User: How can an antibody grip a patch of helices and loops where greasy side chains lie among amides and charges? The target is the enterocin A immunity protein from Enterococcus.

Target: MGNAAEEKVLLLLQGIEENLAKEATATKVYSILKSAIIELSAPKIHGLQFKALLHDLLQKINIEIGLNGLKLDDDSQNKWNELEALYFEGLGSWAKSTTLARVLGSQQ

Starting Fv: VH: EVQLVESGGGLVQPGGSLRLSCAASGFSLNDNGLHWVRQAPGKGLEWVASIIPAFGLKYYADSVKGRFTISADTSKNTAYLQMNSLRAEDTAVYYCARLVVYDPDSDDYKSYWGQGTLVTVSS VL: DIQMTQSPSSLSASVGDRVTITCRASQSILSDLAWYQQKPGKAPKLLIYSASRLASGVPSRFSGSRSGTDFTLTISSLQPEDFATYYCQQYFELPYTFGQGTKVEIK

Structure prediction before any mutation:
């Protein structure tokens, strides 16, 4: 993943964060995103380290969607889908966003 | 109306195997995951495993990892817990549950539990 | 893993008493804490979610509060149907964990 792709991921996350900041019931997910944005924005976080932190975030949010009933608004969902596509394309996986979630969730 | 019905409990010897089922209705299991939670006789609640079928996500408590397998058949809207290498400490009532979830029909958060199924591991 | 330390393990009380049960998380869970009531032979029933939000159909004598990592369930005036075991549960992150339970018994 190049610097341009990493910058796009951060912009997408910030857009989702702003949408969630407007919702009274999104405190947990907002906190998860805020912490992830801080970590991903650190000056030395690039490449594989960036991918690893993004992977952890994807897993946390997909748990909130799948087990706790999180529903993103349409704009946030579109941004999330684009972010997952960048993760797959820019970080060396063959798979689509749906396949990424399934691969990431397969714990032995 | 959301309902969860467990089945498959019984008496089994240590080292044996047993498969529990959780028949779900009132929601799509593919789009919404669930948990297995157990309670040993006279003891508290312990989370065991979770599945999110649409994402292929499965999670296990350390106490059962490598011995238990959670799965789902979304065409039957049913989840399963395959329990292998059973031990006396696995003796419990096993519940399938949706713990704290947003319910858009009532615009409220709810939990849903089955009635439980008893697994007894004894010589 | 997040440990939930619940106290007391049991208490004896009379109808009309104010009952307070506490639960402490070993690290921050924000307000992602639920309280359940369980009667013998039954599945748990949700009382409180988000630390302080009353679940639908739960009597207003039940309330929850948060101070940092300390959480409290209060029953303002105990009723005969409130004799049960109560559990806290964090749902901030997997593995989800429960307190060990508090049995509320007739004095």

Advisor: It has to cover the nonpolar groups while leaving the polar ones water or a partner. Initially, VH surrounds target I63 and L67, while VL engages target K28 and N68. Numbering is sequential along each chain, and residues without a VH or VL label are the target's. All structures and binding changes here are computed, not measured in a laboratory.

User: The first mutant has VH L57Y and VH K58T, in CDR-H2. The leucine rests against G105, and the lysine grazes G105 and Q107.

Advisor: The modelled interface improves, and this becomes the baseline. VH Y57 spreads across Q59, N62, I63 and G105, while VH T58 brushes Q108. A broad ring with a polar tip plausibly suits this mixed surface, though the edits are not separated here.

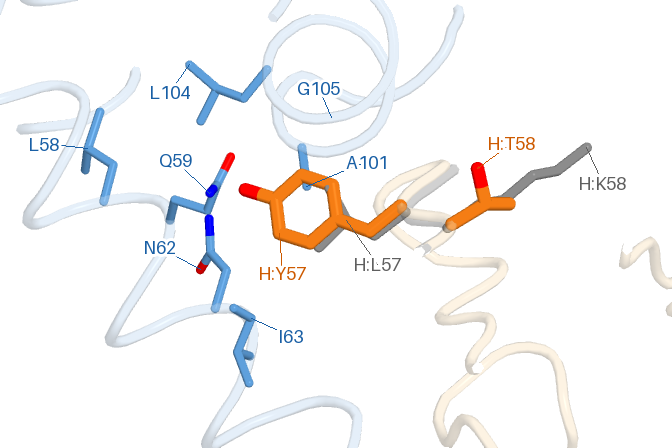
VH L57Y and K58T near target Q59, N62, I63 and G105, with old side chains gray, new ones orange and target residues blue. Only one of the repeated predictions is pictured each time, with dashes for its possible hydrogen bonds; the description keeps to bonds found in a majority of the models.

User: What about VL F92Y? This CDR-L3 phenylalanine lies against K28 and hydrogen-bonds to it through the backbone.

Advisor: Predicted affinity is essentially unchanged, so the baseline stays. The side-chain contact goes, but the hydrogen bond, which needs no particular ring, survives.

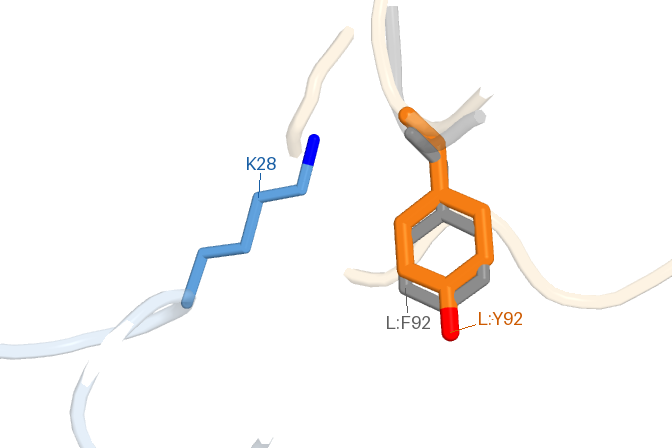
VL F92Y beside target K28.

User: And VH Y57L with VH V101A? The tyrosine covers Q59, N62, I63 and G105; the CDR-H3 valine skims L67, N68 and G69.

Advisor: This mutant is predicted to bind more weakly. VH L57 has no lasting contact, and VH A101 just reaches N68. Losing the ring's coverage is the likelier cause, although the alanine may contribute.

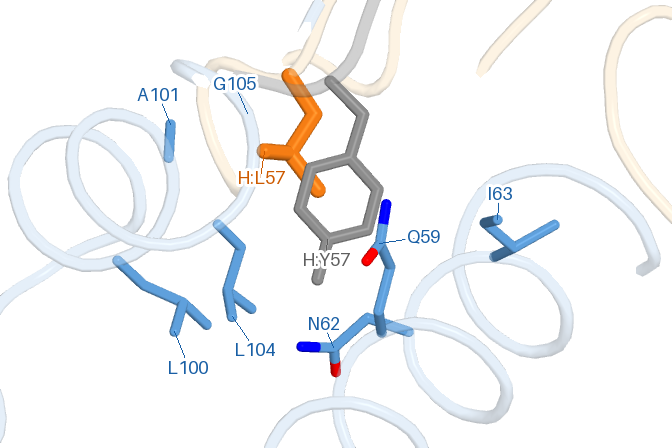
VH Y57L near target Q59, N62, I63 and G105.

User: VH A54R replaces a CDR-H2 alanine that makes no consistent contact.

Advisor: Predicted affinity increases, and the arginine joins the baseline. It only brushes Q77. A long, charged side chain may reach polar surface that alanine cannot, but so faint a contact explains little.

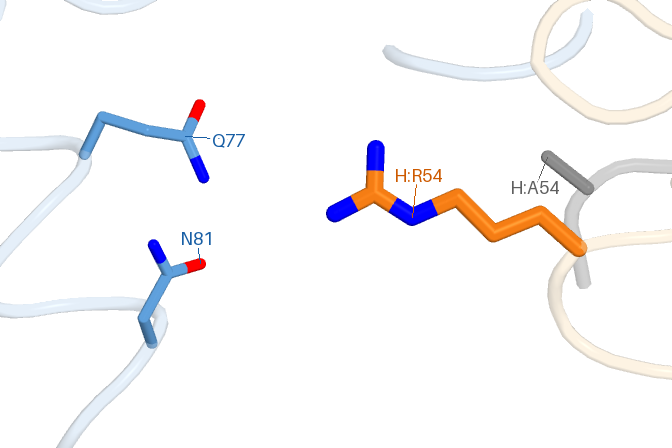
VH A54R with target Q77 and N81.

User: Next come VH F55L and VH Y59Q. The phenylalanine leans on N62; the tyrosine hydrogen-bonds to Q59 and lies against Q59, I63 and Q107.

Advisor: The pair is predicted to be tolerated, without displacing the baseline. VH L55 meets N62 and I63, while VH Q59 loses touch with the target. The antibody repositions, and new contacts, including a backbone hydrogen bond between VH Y102 and G69, may offset the losses.

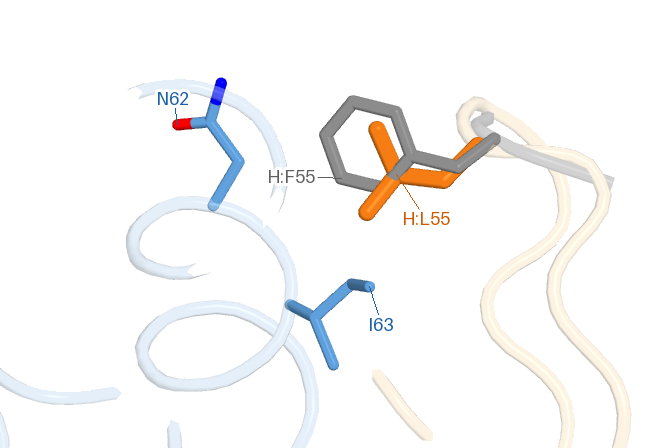
VH F55L near target N62 and I63, with the old binder laid onto the new pose.

User: How about VH I52Y with VH G56D? The isoleucine nestles against I63, G66 and L67; the glycine has no regular partner.

Advisor: The calculation strongly disfavors them and finds no reliable arrangement of the complex. Tyrosine may be too bulky for that snug spot, or aspartate may strain the loop or bring an unwelcome charge.

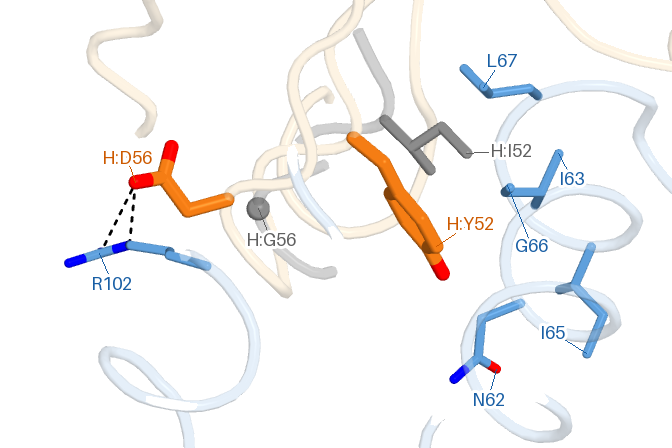
VH I52Y and G56D near target I63, G66 and L67.

User: VH L34S changes a CDR-H1 leucine that only grazes L67.

Advisor: The modelled interface deteriorates. Serine still grazes L67, but VL D32 and VL L94 lose their snug contacts with K28 and I63, while VL Y91 gains a backbone hydrogen bond to N68. This position usually faces the domain's core, so leucine probably supports the loops from beneath.

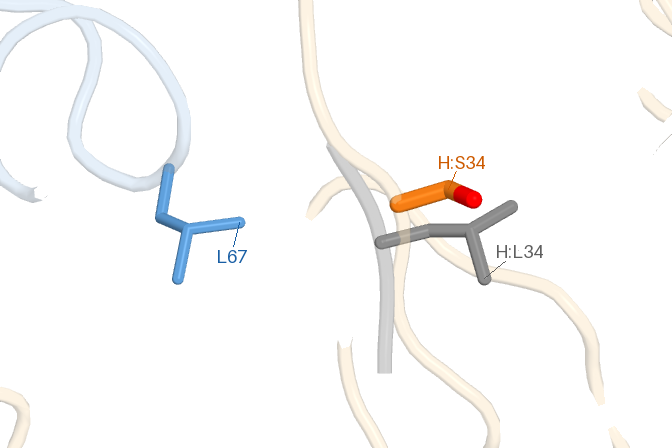
VH L34S beside target L67.

User: What if VH Y57L and VH T58K restore the original pair? The tyrosine now contacts Q59 and N62, hydrogen-bonding to the latter. The threonine touches Q108 and hydrogen-bonds to its backbone.

Advisor: Predicted affinity decreases. VH L57 scarcely reaches N62, and VH K58 holds nothing steadily. Both hydrogen bonds disappear, which probably contributes.

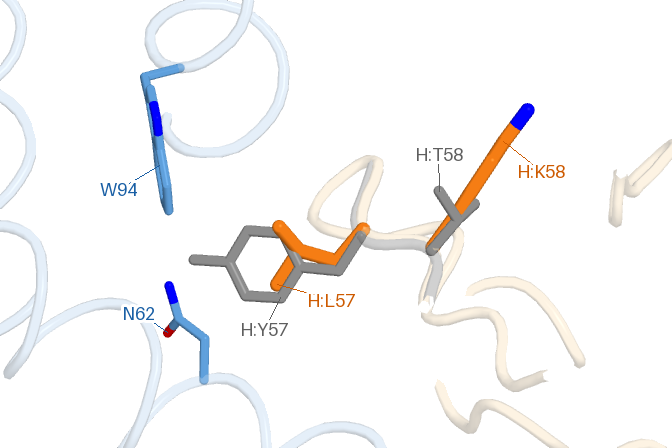
VH Y57L and T58K with target N62 and W94, the old binder laid onto the new pose.

User: And VH Y57A alone, replacing that same ring against Q59 and N62?

Advisor: It is predicted to be severely damaging. Alanine keeps no stable contact, and VL L94 also comes away from I63. This single edit isolates the tyrosine's importance: a methyl group apparently cannot replace its breadth or its hydroxyl.

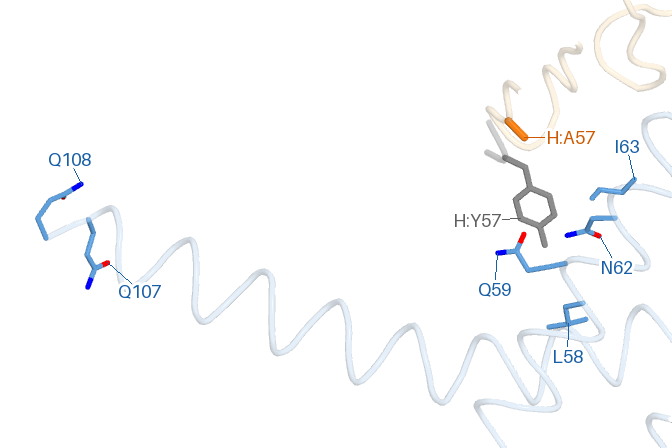
VH Y57A near target Q59, N62 and I63.

User: Another mutant combines VH F55N, VH Y57L, VL S31D and VL F92Y. The VH rings touch N62, the tyrosine also Q59; the serine is free, and VL F92 holds K28.

Advisor: This one is disfavored by the calculation. The binding geometry shifts: VH N55 skims N62 and E84, VH L57 skims N62, VL D31 stays free, and VL Y92 leaves K28 to graze K60. The result fits the other losses of VH Y57, but no single edit can be blamed.

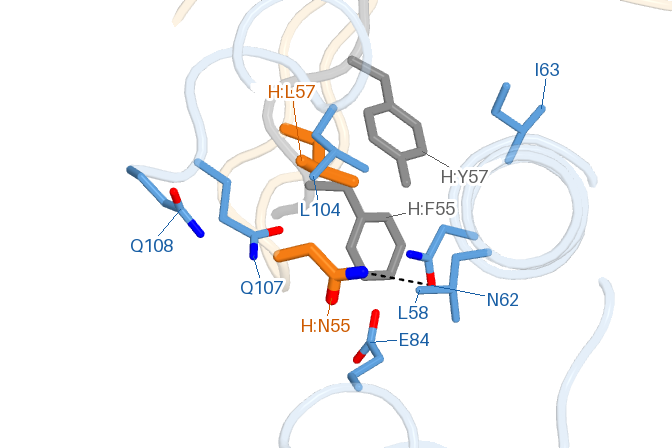
VH Y57L and F55N near target N62, I63 and E84.

User: Consider VH D31G, G33D, L34G and F55Y together. The aspartate brushes G66, the glycine pairs with G66 backbone to backbone, the leucine grazes L67, and the phenylalanine meets N62.

Advisor: Predicted affinity falls sharply, and no trustworthy pose emerges. An aspartate at VH 33 could crowd the close backbone approach, and glycine at VH 34 could undermine the loop, but these causes cannot be disentangled.

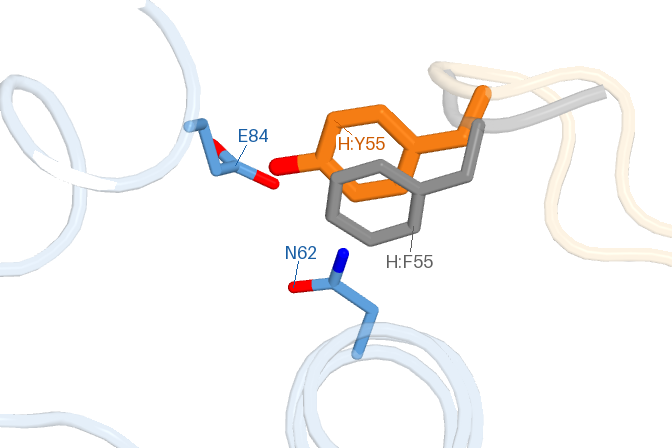
VH F55Y near target N62 and E84, with the mutant laid onto the earlier design's pose.

User: What of VH D31N and VH G56N? The aspartate lightly touches G66, and the glycine has no steady partner.

Advisor: They are predicted to be advantageous, and both enter the baseline. Neither asparagine makes a persistent contact. Elsewhere, VH F55 gains F88, VH Y59 gains L67, and VH V100 forms a backbone hydrogen bond with G69, while some contacts lapse, including VH I52 with G66. The benefit seems indirect, perhaps from altered loop shape or the removed charge.

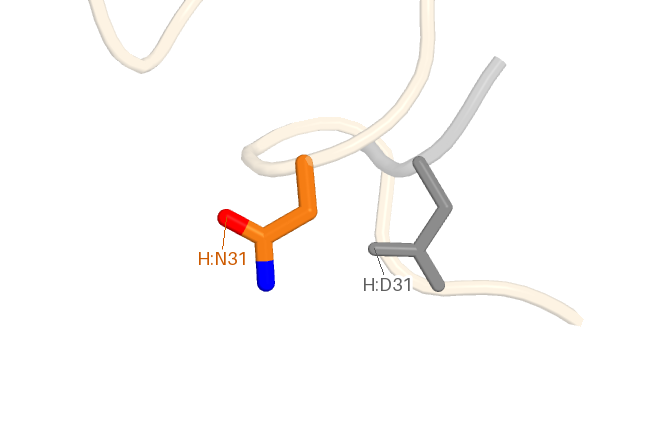
VH D31N, with no target residue close enough to be drawn.

User: Now take VH S28T, V101T and Y102H with VL S31Y. Of the old residues, only VH Y102 has a steady contact, against K71.

Advisor: The mutant is predicted to bind more tightly and becomes the baseline. VH H102 keeps the K71 contact, VH T101 brushes G69, VL Y31 brushes A26, and VH T28 stays clear. These light peripheral touches may add up, but they do not reveal which edit helps.

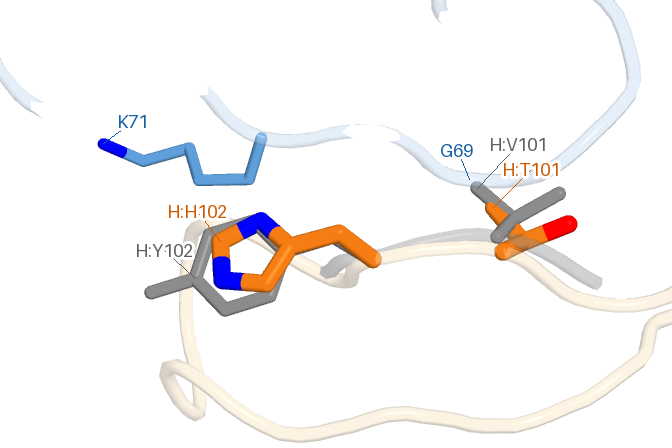
VH Y102H and V101T near target G69 and K71.

User: What happens with VH R54G and VH F55I? The arginine now forms a salt bridge with E84, and the phenylalanine sits against N62 and F88.

Advisor: The modelled interface deteriorates badly. Glycine contacts nothing, isoleucine moves to I63, and the antibody settles differently, with VH H35 and VH S50 no longer nestling against L67. Losing the charge pair and the aromatic contact together probably unseats this loop. Leucine at VH 55 passed in an earlier combination, so the ring itself may not be essential.

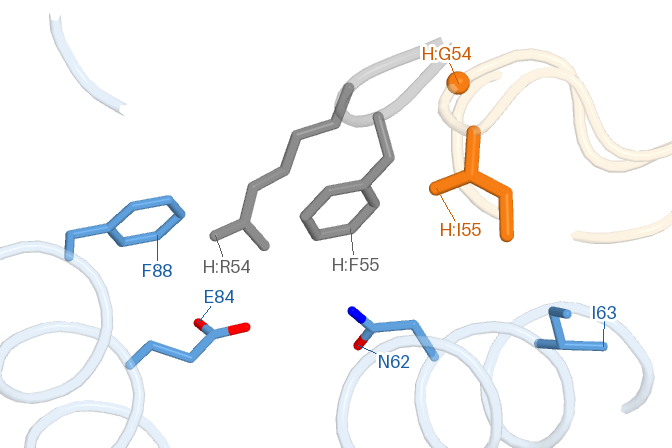
VH F55I and R54G near target N62, I63, E84 and F88.

User: And VH H102D with VL Y96K? The histidine rests on K71, and the CDR-L3 tyrosine hydrogen-bonds to N68.

Advisor: Predicted affinity drops steeply. Yet VH D102 makes a salt bridge with K71, and VL K96 still hydrogen-bonds to N68, so the contacts do not explain the drop. Stripping water from the new charges may cost more than pairing returns, or the lysine may fill the tyrosine's space poorly.

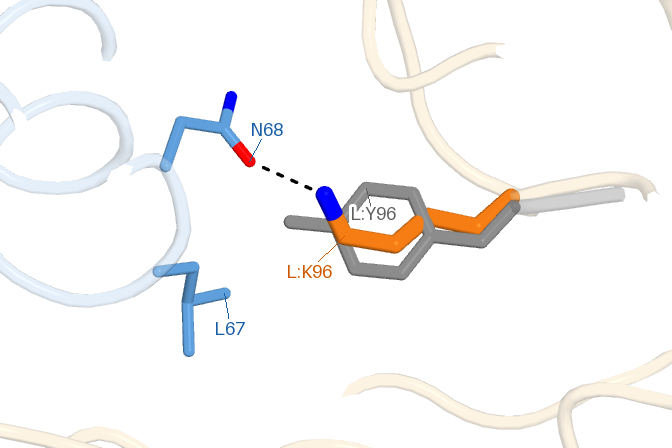
VL Y96K near target L67 and N68.

User: Which design comes out best overall?

Advisor: The last baseline, which has a confidently modelled interface and is predicted to bind far more tightly than the start. It carries VH S28T, D31N, A54R, G56N, L57Y, K58T, V101T and Y102H, plus VL S31Y.

Final Fv: VH: EVQLVESGGGLVQPGGSLRLSCAASGFTLNNNGLHWVRQAPGKGLEWVASIIPRFNYTYYADSVKGRFTISADTSKNTAYLQMNSLRAEDTAVYYCARLVTHDPDSDDYKSYWGQGTLVTVSS VL: DIQMTQSPSSLSASVGDRVTITCRASQSILYDLAWYQQKPGKAPKLLIYSASRLASGVPSRFSGSRSGTDFTLTISSLQPEDFATYYCQQYFELPYTFGQGTKVEIK

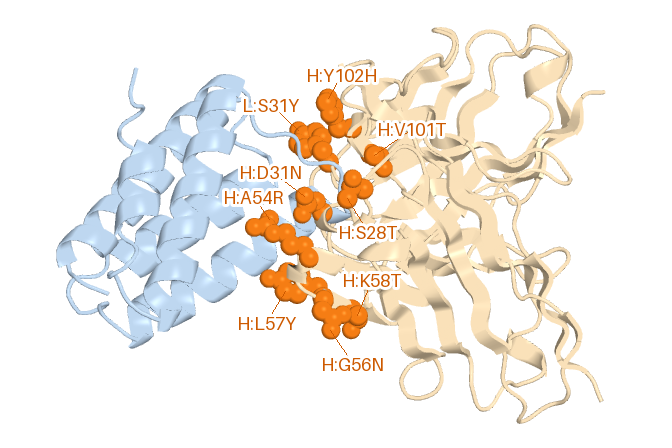
The whole final complex, with the target pale blue, the binder pale orange and side chains that differ from the start as orange spheres.

User: So what does this target want from a binder?

Advisor: The predictions favor a close-fitting cradle for I63 and L67, built from VH H35, S50, I52 and Y59, with backbone hydrogen bonds from VH G33 to G66 and VH V100 to G69. The clearest side-chain preferences are tyrosine at VH 57, beside Q59, arginine at VH 54, within reach of E84, and a supporting leucine at VH 34. A hydrophobic residue at VH 55 suits the surface by N62 and F88. On the other flank, the favored design pairs VL D32 with K28, holds that lysine through the backbones of VL Y91 and F92, and offers VL Y96 to N68.

The calculations argue against shrinking VH 57 or VH 34. Less certainly, since those edits come in groups, they discourage bulk at VH 33 or VH 52, stripping VH 54 and VH 55 together, and trading the rings at VH 102 and VL 96 for charges, even when a salt bridge results.